User: Which surface of human Alsin (ALS2) does this antibody Fv cover?

Target sequence: GYIASLHELATTERRFYSKLSDIKSQILRPLLSLENLGTTTTVQLLQEVASRFSKLCYLIGQHGASLSSFLHGVKEARSLVILKHSSLFLDSYTEYCTSITNFLVMGGFQLLAKPAIDFLNKNQELLQDLSEVNDENTQLMEILNTLFFLPIRRLHNYAKVLLKLATCFEVASPEYQKLQDSSSCYECLALHLGRK

Starting Fv: VH: EVQLVESGAEVKKPGSSVKVSCKASGGTFSDYAISWVRQAPGQGPEWMGGIIPLFDTAKYAPKFQGRVTITADDFAGTVYMELSSLRSEDTAMYYCARESYWGDYFDYWGKGTTVTVSS VL: QSVLTQPPSVSAAPGQKVTISCSGSSSNIGDNYVSWYQQLPGTAPKLLIYDNNKRPSGIPDRFSGSKSGTSATLGITGLQTGDEANYYCGTWDSSLSAGYVFGGGTKLTVL

Modelled complex:
Amino acid sequence: GYIASLHELATTERRFYSKLSDIKSQILRPLLSLENLGTTTTVQLLQEVASRFSKLCYLIGQHGASLSSFLHGVKEARSLVILKHSSLFLDSYTEYCTSITNFLVMGGFQLLAKPAIDFLNKNQELLQDLSEVNDENTQLMEILNTLFFLPIRRLHNYAKVLLKLATCFEVASPEYQKLQDSSSCYECLALHLGRK
Amino acid sequence: EVQLVESGAEVKKPGSSVKVSCKASGGTFSDYAISWVRQAPGQGPEWMGGIIPLFDTAKYAPKFQGRVTITADDFAGTVYMELSSLRSEDTAMYYCARESYWGDYFDYWGKGTTVTVSS
Amino acid sequence: QSVLTQPPSVSAAPGQKVTISCSGSSSNIGDNYVSWYQQLPGTAPKLLIYDNNKRPSGIPDRFSGSKSGTSATLGITGLQTGDEANYYCGTWDSSLSAGYVFGGGTKLTVL
């Protein structure tokens, strides 16, 4: 029902935030602290990825923290950020996905300097764990690709939760229509970004 | 470049309240944490609290809990700070500042606005 | 009394080097990243150093930062008269329910 769907959103959002937070603190911040990362162009593209990733991580964390008000009945579902301010949330995902796509198209992690590659190899076990790749034979570059595209998978989950919330309202109601429309926006974006 | 602009200077009597506003000059800041930081003459800055307008979530420094209220309006077009039960020691420069997504620091500051509390 | 302790003043001649210390505790400097802010006379603070030792775009490399244990240090080499300002360290403090704290400031005089 309604509370169960909100609980699912809150629980999965905190879990997703924990994963993004670990990627930022254990991979991105140490990597970008290295003196020699690569060419100026490669470093600029990676810095843009890190900036957009950090924005998503921050927004996801704050969203997760905010959901207690909805679970305790202080706020109504129409005030959910993923519903009320969906365009801002979706734009943040699009900006991130554009940044990682631009980085990877230009050669990506393979163009980093040796100290950066060594850091990533040293942390391959952690990277595999965070990416949830189960095949132990998966190459480092595939692990990194999977890891940095995890946010796209989350969009599908938002679409599903919004549909579950919609079933708690009358089909003819404005609440039902708005929840269904928002769910469609998240699903459409997930499919569009997934083609890449 | 983003510029934060606070409302104009205020002169207030002890016991009254003041409400100061903050806007971004080049857009909205609804998805950023916006903090209020004050600085009394000759002293260091002091964090009062902040809000993330997108989530309508405010946090306050313990010293100001109960006297300060931070709000945002109209999809974070403006952020407000209201300080009640004013005393002469509340005379200070009041800044709004934007928290960076990358770390725990303030990457943009407004020019500040003076609040003077005198009888 | 500021949660983070800085010397009230430092001075040196143009071209020389100074360091400015910032002392805290495990709940702030120990567990969190330190930033430094420069406040020129009559202006708002400006971010100078973040993540203990990183410079934002536009900050020259003669400004440096470091952290060891519960202490942080701002270094300034090649002093210029335009560096005359107040300098503040800042960080989050877990003992204040994730509240932000600043040092009391250090006035740099360039003689």

Reply: It covers a mostly helical face. Heavy-chain CDR-H3 lies against a stretch including target K24, L28, L32 and Y58, CDR-H1 and CDR-H2 cover the area around target K55, Q62, V81, H85 and L88, and the light chain meets target R29, L32 and S33. Numbering is sequential along each chain, without an antibody scheme. All structures here are computed, and every effect on binding is judged from a model's view of the interface rather than measured.

User: What does heavy-chain F55I+D56Q do?

Reply: In CDR-H2, F55 rests against target L59, Q62, H63 and V81, while D56 grazes target K75. The mutant ranks about level, so the starting Fv remains the parent sequence. I55 reaches target Q62 and S66, and Q56 has no lasting contact. Heavy-chain D74 gains a hydrogen bond to target H85, which may help offset the lost ring packing.

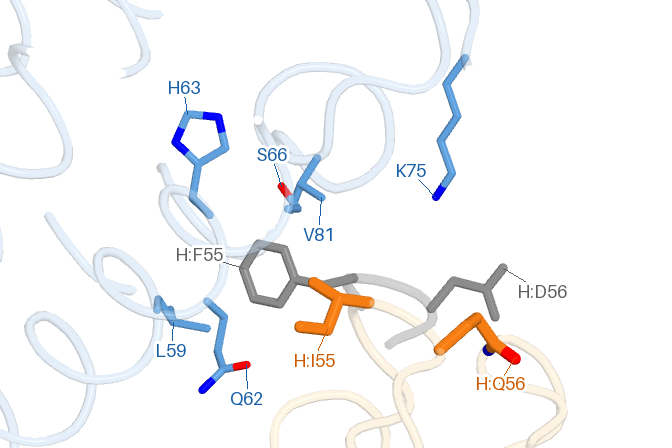
Heavy-chain F55I+D56Q near target L59, Q62, H63, S66, K75 and V81, with old side chains gray, new ones orange and target residues blue. Dashes in these pictures mark polar contacts in a single prediction; some don't hold up in repeat predictions, and the text doesn't count them.

User: What about heavy-chain D56G+K59E with light-chain K54R?

Reply: D56 skims target K75, K59 has no stable target partner, and light-chain K54, in CDR-L2, hydrogen-bonds to the target L32 backbone and leans on S33. This mutant probably ranks lower and is set aside. R54 only brushes target L32, S33 and Q47, G56 and E59 hold nothing, and heavy-chain F55 loses target L59. Looser contact on both chains may be the cost.

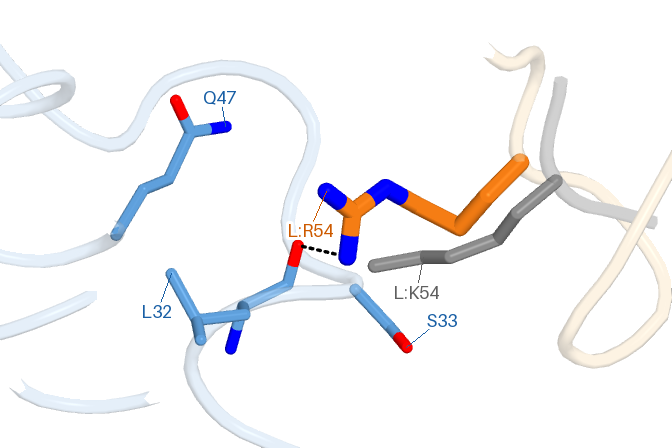
Light-chain K54R beside target L32, S33 and Q47.

User: And heavy-chain I52H+L54M?

Reply: Both sit in CDR-H2, I52 against target Q62 and L54 against target V81, H85 and L88. The pair is expected to reduce affinity and is dropped. M54 keeps leucine's partners and H52 adds target Y58, but heavy-chain W102 loses its packing against target K24, and light-chain K54 its backbone hydrogen bond. Those losses may outweigh the local gains.

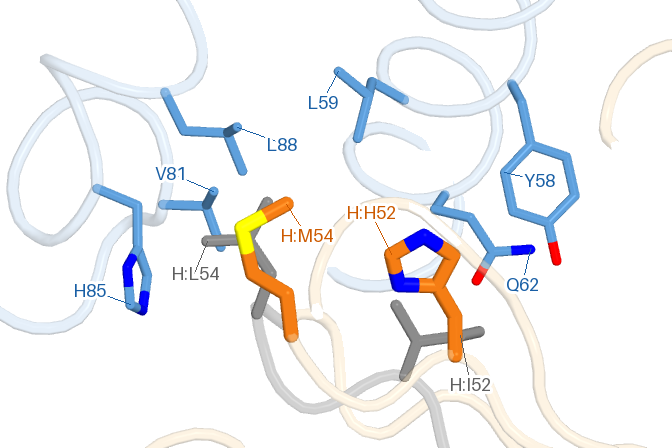
Heavy-chain I52H+L54M with target Y58, Q62, V81, H85 and L88.

User: How does heavy-chain S30R+D56G with light-chain K54R fare?

Reply: S30, in CDR-H1, grazes target L88, D56 grazes target K75, and K54 holds target L32 and S33. The mutant comes out slightly behind in the prediction and is not kept. R30 just reaches target H85, G56 engages nothing, and R54 meets target L32 without the hydrogen bond. That loss may contribute, as may heavy-chain L54 slipping off target V81.

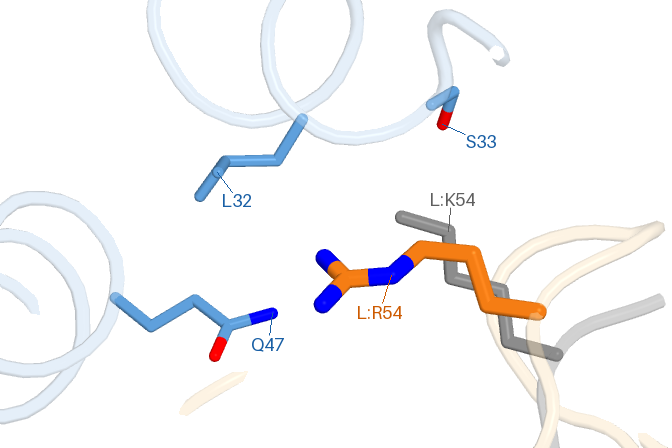
Light-chain K54R near target L32, S33 and Q47.

User: What happens with heavy-chain L54I and light-chain S94D?

Reply: L54 lies against target V81, H85 and L88, while S94, in CDR-L3, is outside the interface. Ranking slightly higher, this mutant becomes the parent sequence. I54 keeps target H85 and L88, D94 stays unengaged, and target H85 trades packing with heavy-chain F75 for a hydrogen bond with heavy-chain D74. That exchange may help, though neither replacement is tested alone.

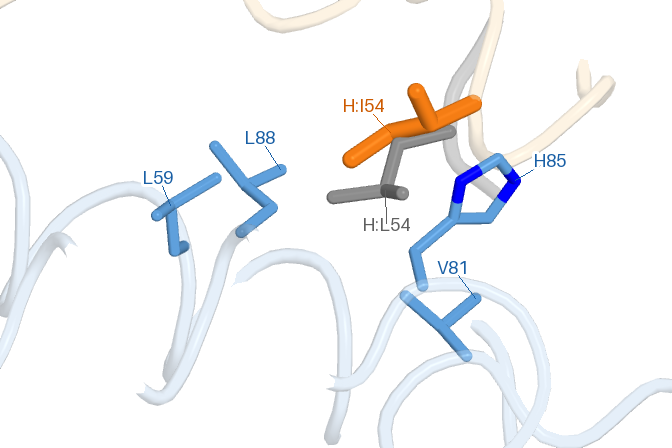
Heavy-chain L54I among target L59, V81, H85 and L88.

User: What of heavy-chain K59N with light-chain D94S?

Reply: Neither old residue has a lasting hold on the target. The mutant ranks lower, so the parent sequence stands. The new residues find no partners either. Heavy-chain D74 gains a salt bridge to target K84, but heavy-chain I54 loses target L88, and that hydrophobic contact may matter more.

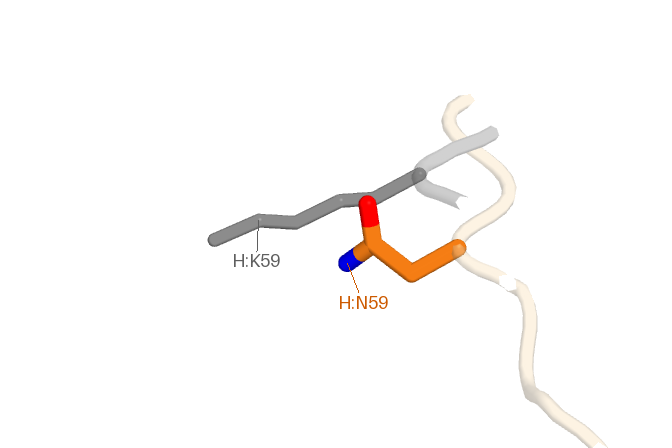
Heavy-chain K59N, with no target residue close enough to draw.

User: And light-chain D94S+Y100W?

Reply: These CDR-L3 residues both lack stable target contacts. A slight reduction in affinity is expected, and the pair is left behind. Neither serine nor the larger ring engages the target, so the contacts do not explain the difference.

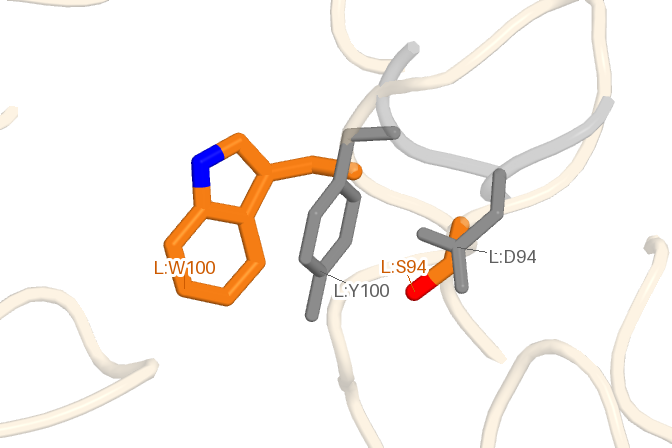
Light-chain D94S+Y100W, with no target residue in drawing range.

User: How about heavy-chain G50Y+K59E with light-chain D94S?

Reply: None of these residues, in CDR-H2 and CDR-L3, consistently meets the target. The prediction puts the mutant slightly behind, leaving the parent sequence in place. The replacements make no contacts either, and the cause is unclear.

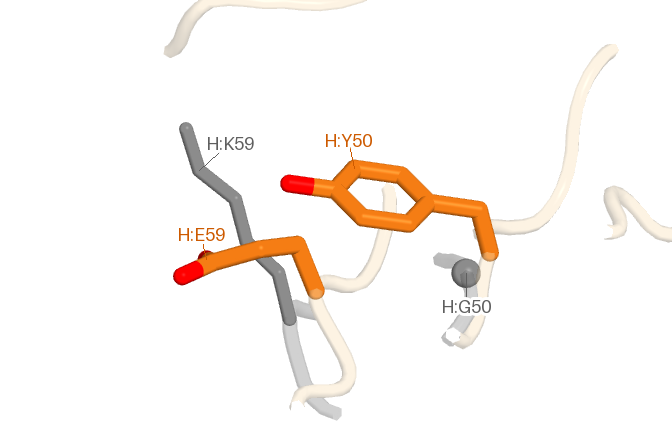
Heavy-chain G50Y+K59E, with no target residue near enough to show.

User: What does light-chain D31N+D94S do?

Reply: D31, in CDR-L1, is off the interface, like D94. This mutant comes out slightly ahead in the prediction and is carried forward, restoring the original S94. Both replacements remove negative charge, but neither creates a contact that would explain the gain.

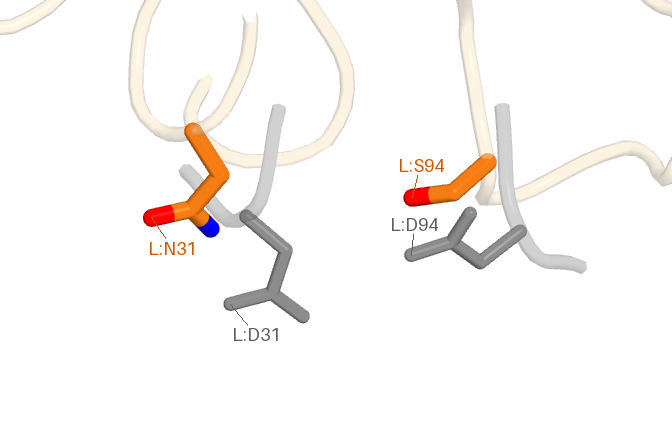
Light-chain D31N+D94S, with no target residue close enough to appear.

User: And heavy-chain S30R with light-chain N31D?

Reply: In the current parent sequence, neither S30 nor N31 holds the target. The pair is expected to enhance affinity, and both replacements are kept. R30 hydrogen-bonds to target H85 and lies along L88, while the restored light-chain D31 stays unengaged. Arginine's long stem and polar tip plausibly suit this mixed patch. It only brushes H85 in the earlier S30R mutant, so its value may depend on the surrounding sequence.

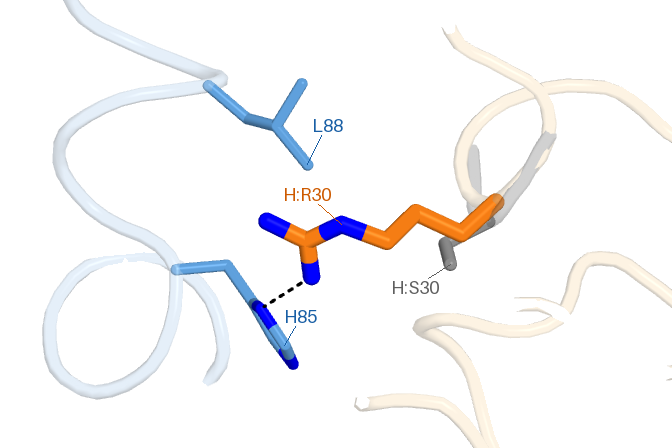
Heavy-chain S30R beside target H85 and L88.

User: What about light-chain N32K+S35N?

Reply: Both are CDR-L1 residues without a regular target partner. The mutant ranks slightly higher and takes over as the parent sequence. K32 and N35 also stay off the target, so any benefit is presumably indirect.

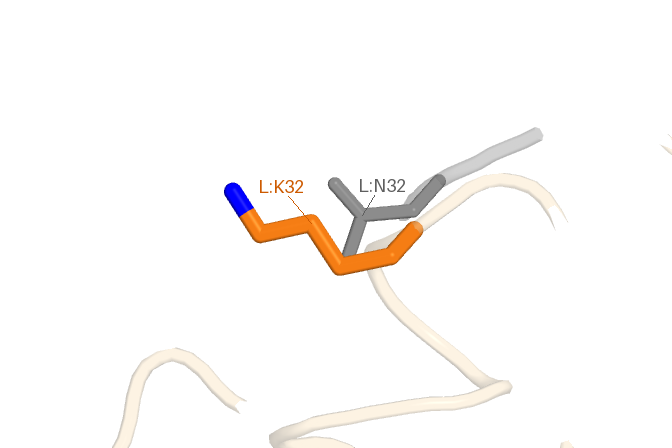
Light-chain N32K, with no target residue within drawing distance.

User: How does heavy-chain D31E with light-chain K54R fare?

Reply: Heavy-chain D31, in CDR-H1, forms a salt bridge with target K55 and touches L88. Light-chain K54 by now only skims target L32 and S33. Slightly enhanced affinity is expected, and both replacements join the parent sequence. E31 keeps those contacts and adds packing against K55, while R54 rests on S33 and hydrogen-bonds to its backbone. Longer side chains of unchanged charge may reach better, but K54R also appears in mutants that fall behind, and neither replacement can claim the credit alone.

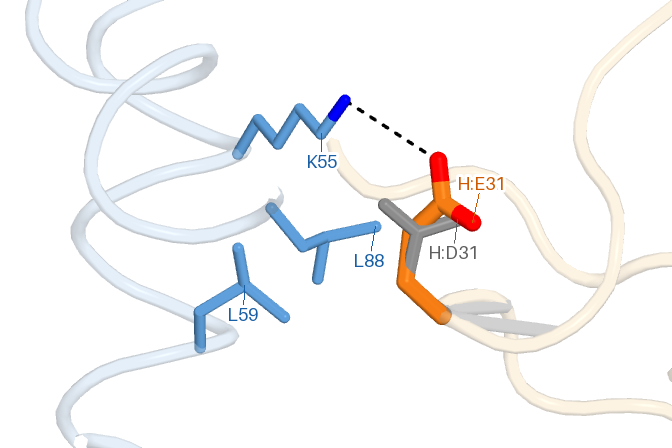
Heavy-chain D31E with target K55, L59 and L88.

User: What happens with heavy-chain Y32W+T57S?

Reply: Y32, in CDR-H1, and T57, in CDR-H2, have no persistent target contacts. The mutant comes out behind in the prediction and is discarded. W32 engages nothing, and S57 grazes target Q62. Despite some gains elsewhere, heavy-chain R30 loses its hydrogen bond to target H85, and heavy-chain E31 and I54 lose target L88 and V81, respectively. The replacements may be displacing their neighbors.

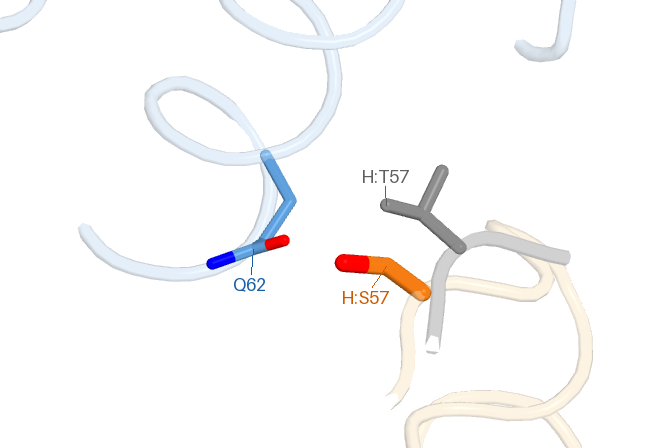
Heavy-chain T57S near target Q62.

User: And heavy-chain I54E?

Reply: I54 nestles against target V81, H85 and L88 in the parent sequence. The mutant ranks far lower, so isoleucine stays. E54 still meets V81 and L88 but leaves H85, which also loses its hydrogen bonds to heavy-chain R30 and D74. Burying a carboxylate against valine and leucine is probably costly, and it appears to unsettle the nearby polar network.

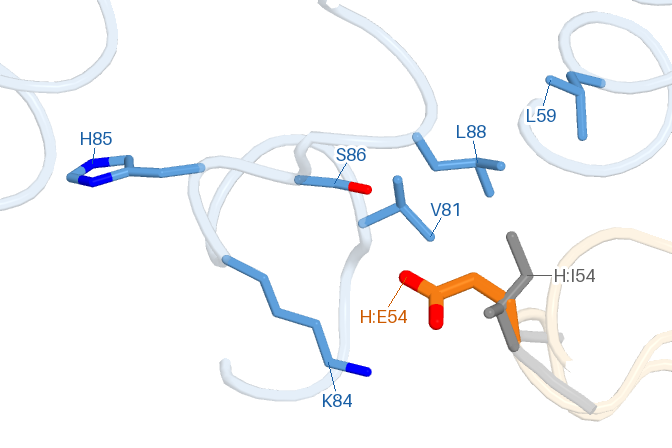
Heavy-chain I54E among target L59, V81, K84, H85 and L88.

User: What does light-chain D31N do alone?

Reply: Light-chain D31 has no firm target contact. Predicted affinity is essentially unchanged, and the parent sequence is retained. N31 is equally unengaged, though heavy-chain F75 loses target K84 and H85. The tie suggests that heavy-chain S30R drives the earlier gain it shares with light-chain N31D, although the background differs.

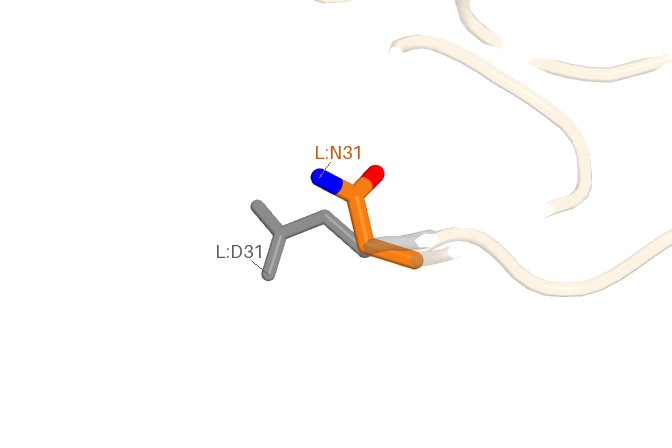
Light-chain D31N, with no target residue near enough to draw.

User: What about light-chain N53K?

Reply: N53, in CDR-L2, makes no sustained contact with the target. The mutant ranks about the same and is not adopted. K53 lies against target S33 and hydrogen-bonds to its backbone, perhaps adding little because light-chain R54 already engages that residue.

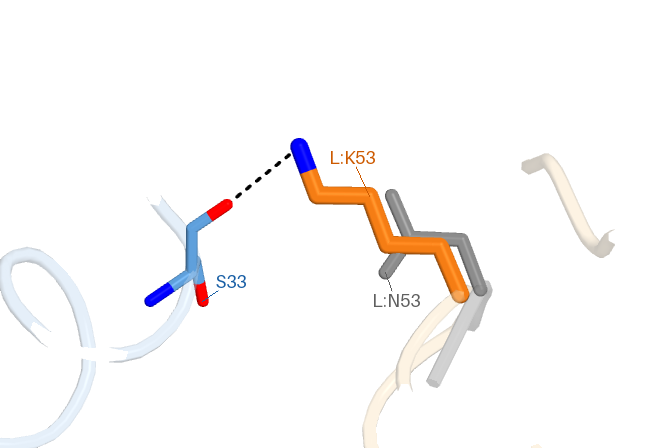
Light-chain N53K beside target S33.

User: Which design is best overall?

Reply: It carries heavy-chain S30R+D31E+L54I and light-chain N32K+S35N+K54R. It ranks far higher than the starting Fv, and its interface is predicted with confidence.

Final Fv: VH: EVQLVESGAEVKKPGSSVKVSCKASGGTFREYAISWVRQAPGQGPEWMGGIIPIFDTAKYAPKFQGRVTITADDFAGTVYMELSSLRSEDTAMYYCARESYWGDYFDYWGKGTTVTVSS VL: QSVLTQPPSVSAAPGQKVTISCSGSSSNIGDKYVNWYQQLPGTAPKLLIYDNNRRPSGIPDRFSGSKSGTSATLGITGLQTGDEANYYCGTWDSSLSAGYVFGGGTKLTVL

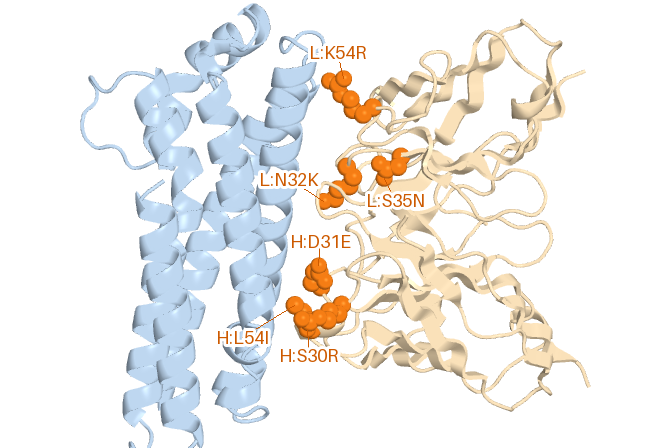
The whole final complex, with the target pale blue, the binder pale orange and side chains that differ from the start as orange spheres.

User: What does this target want from a binder?

Reply: The predictions favor hydrophobic contact bordered by polar partners. The clearest case is heavy-chain position 54, where a nonpolar side chain such as isoleucine suits target V81, H85 and L88. Around it, heavy-chain R30 and D74 hydrogen-bond to target H85, and an acidic residue at heavy-chain 31 pairs with target K55.

Aromatic rings carry much of the remaining modelled interface. Heavy-chain F55 covers target Q62, H63, V81 and F89, although a mutant with isoleucine there ranks level. Heavy-chain Y101 lies against target S54, K55 and Y58, and heavy-chain W102 against target K24, L28, R29, L32 and A50. Light-chain Y33 and D51 offer target R29 a ring and a negative charge, and light-chain R54 holds the target S33 backbone. Y101, W102, Y33 and D51 are never replaced, so their importance is inferred from contacts alone.

The predictions weigh most heavily against glutamate at heavy-chain 54, and also against the heavy-chain pairs I52H+L54M and Y32W+T57S, which gain some contacts while disturbing established ones. They favor keeping the packing around target L88 and the hydrogen bonds to target H85 intact.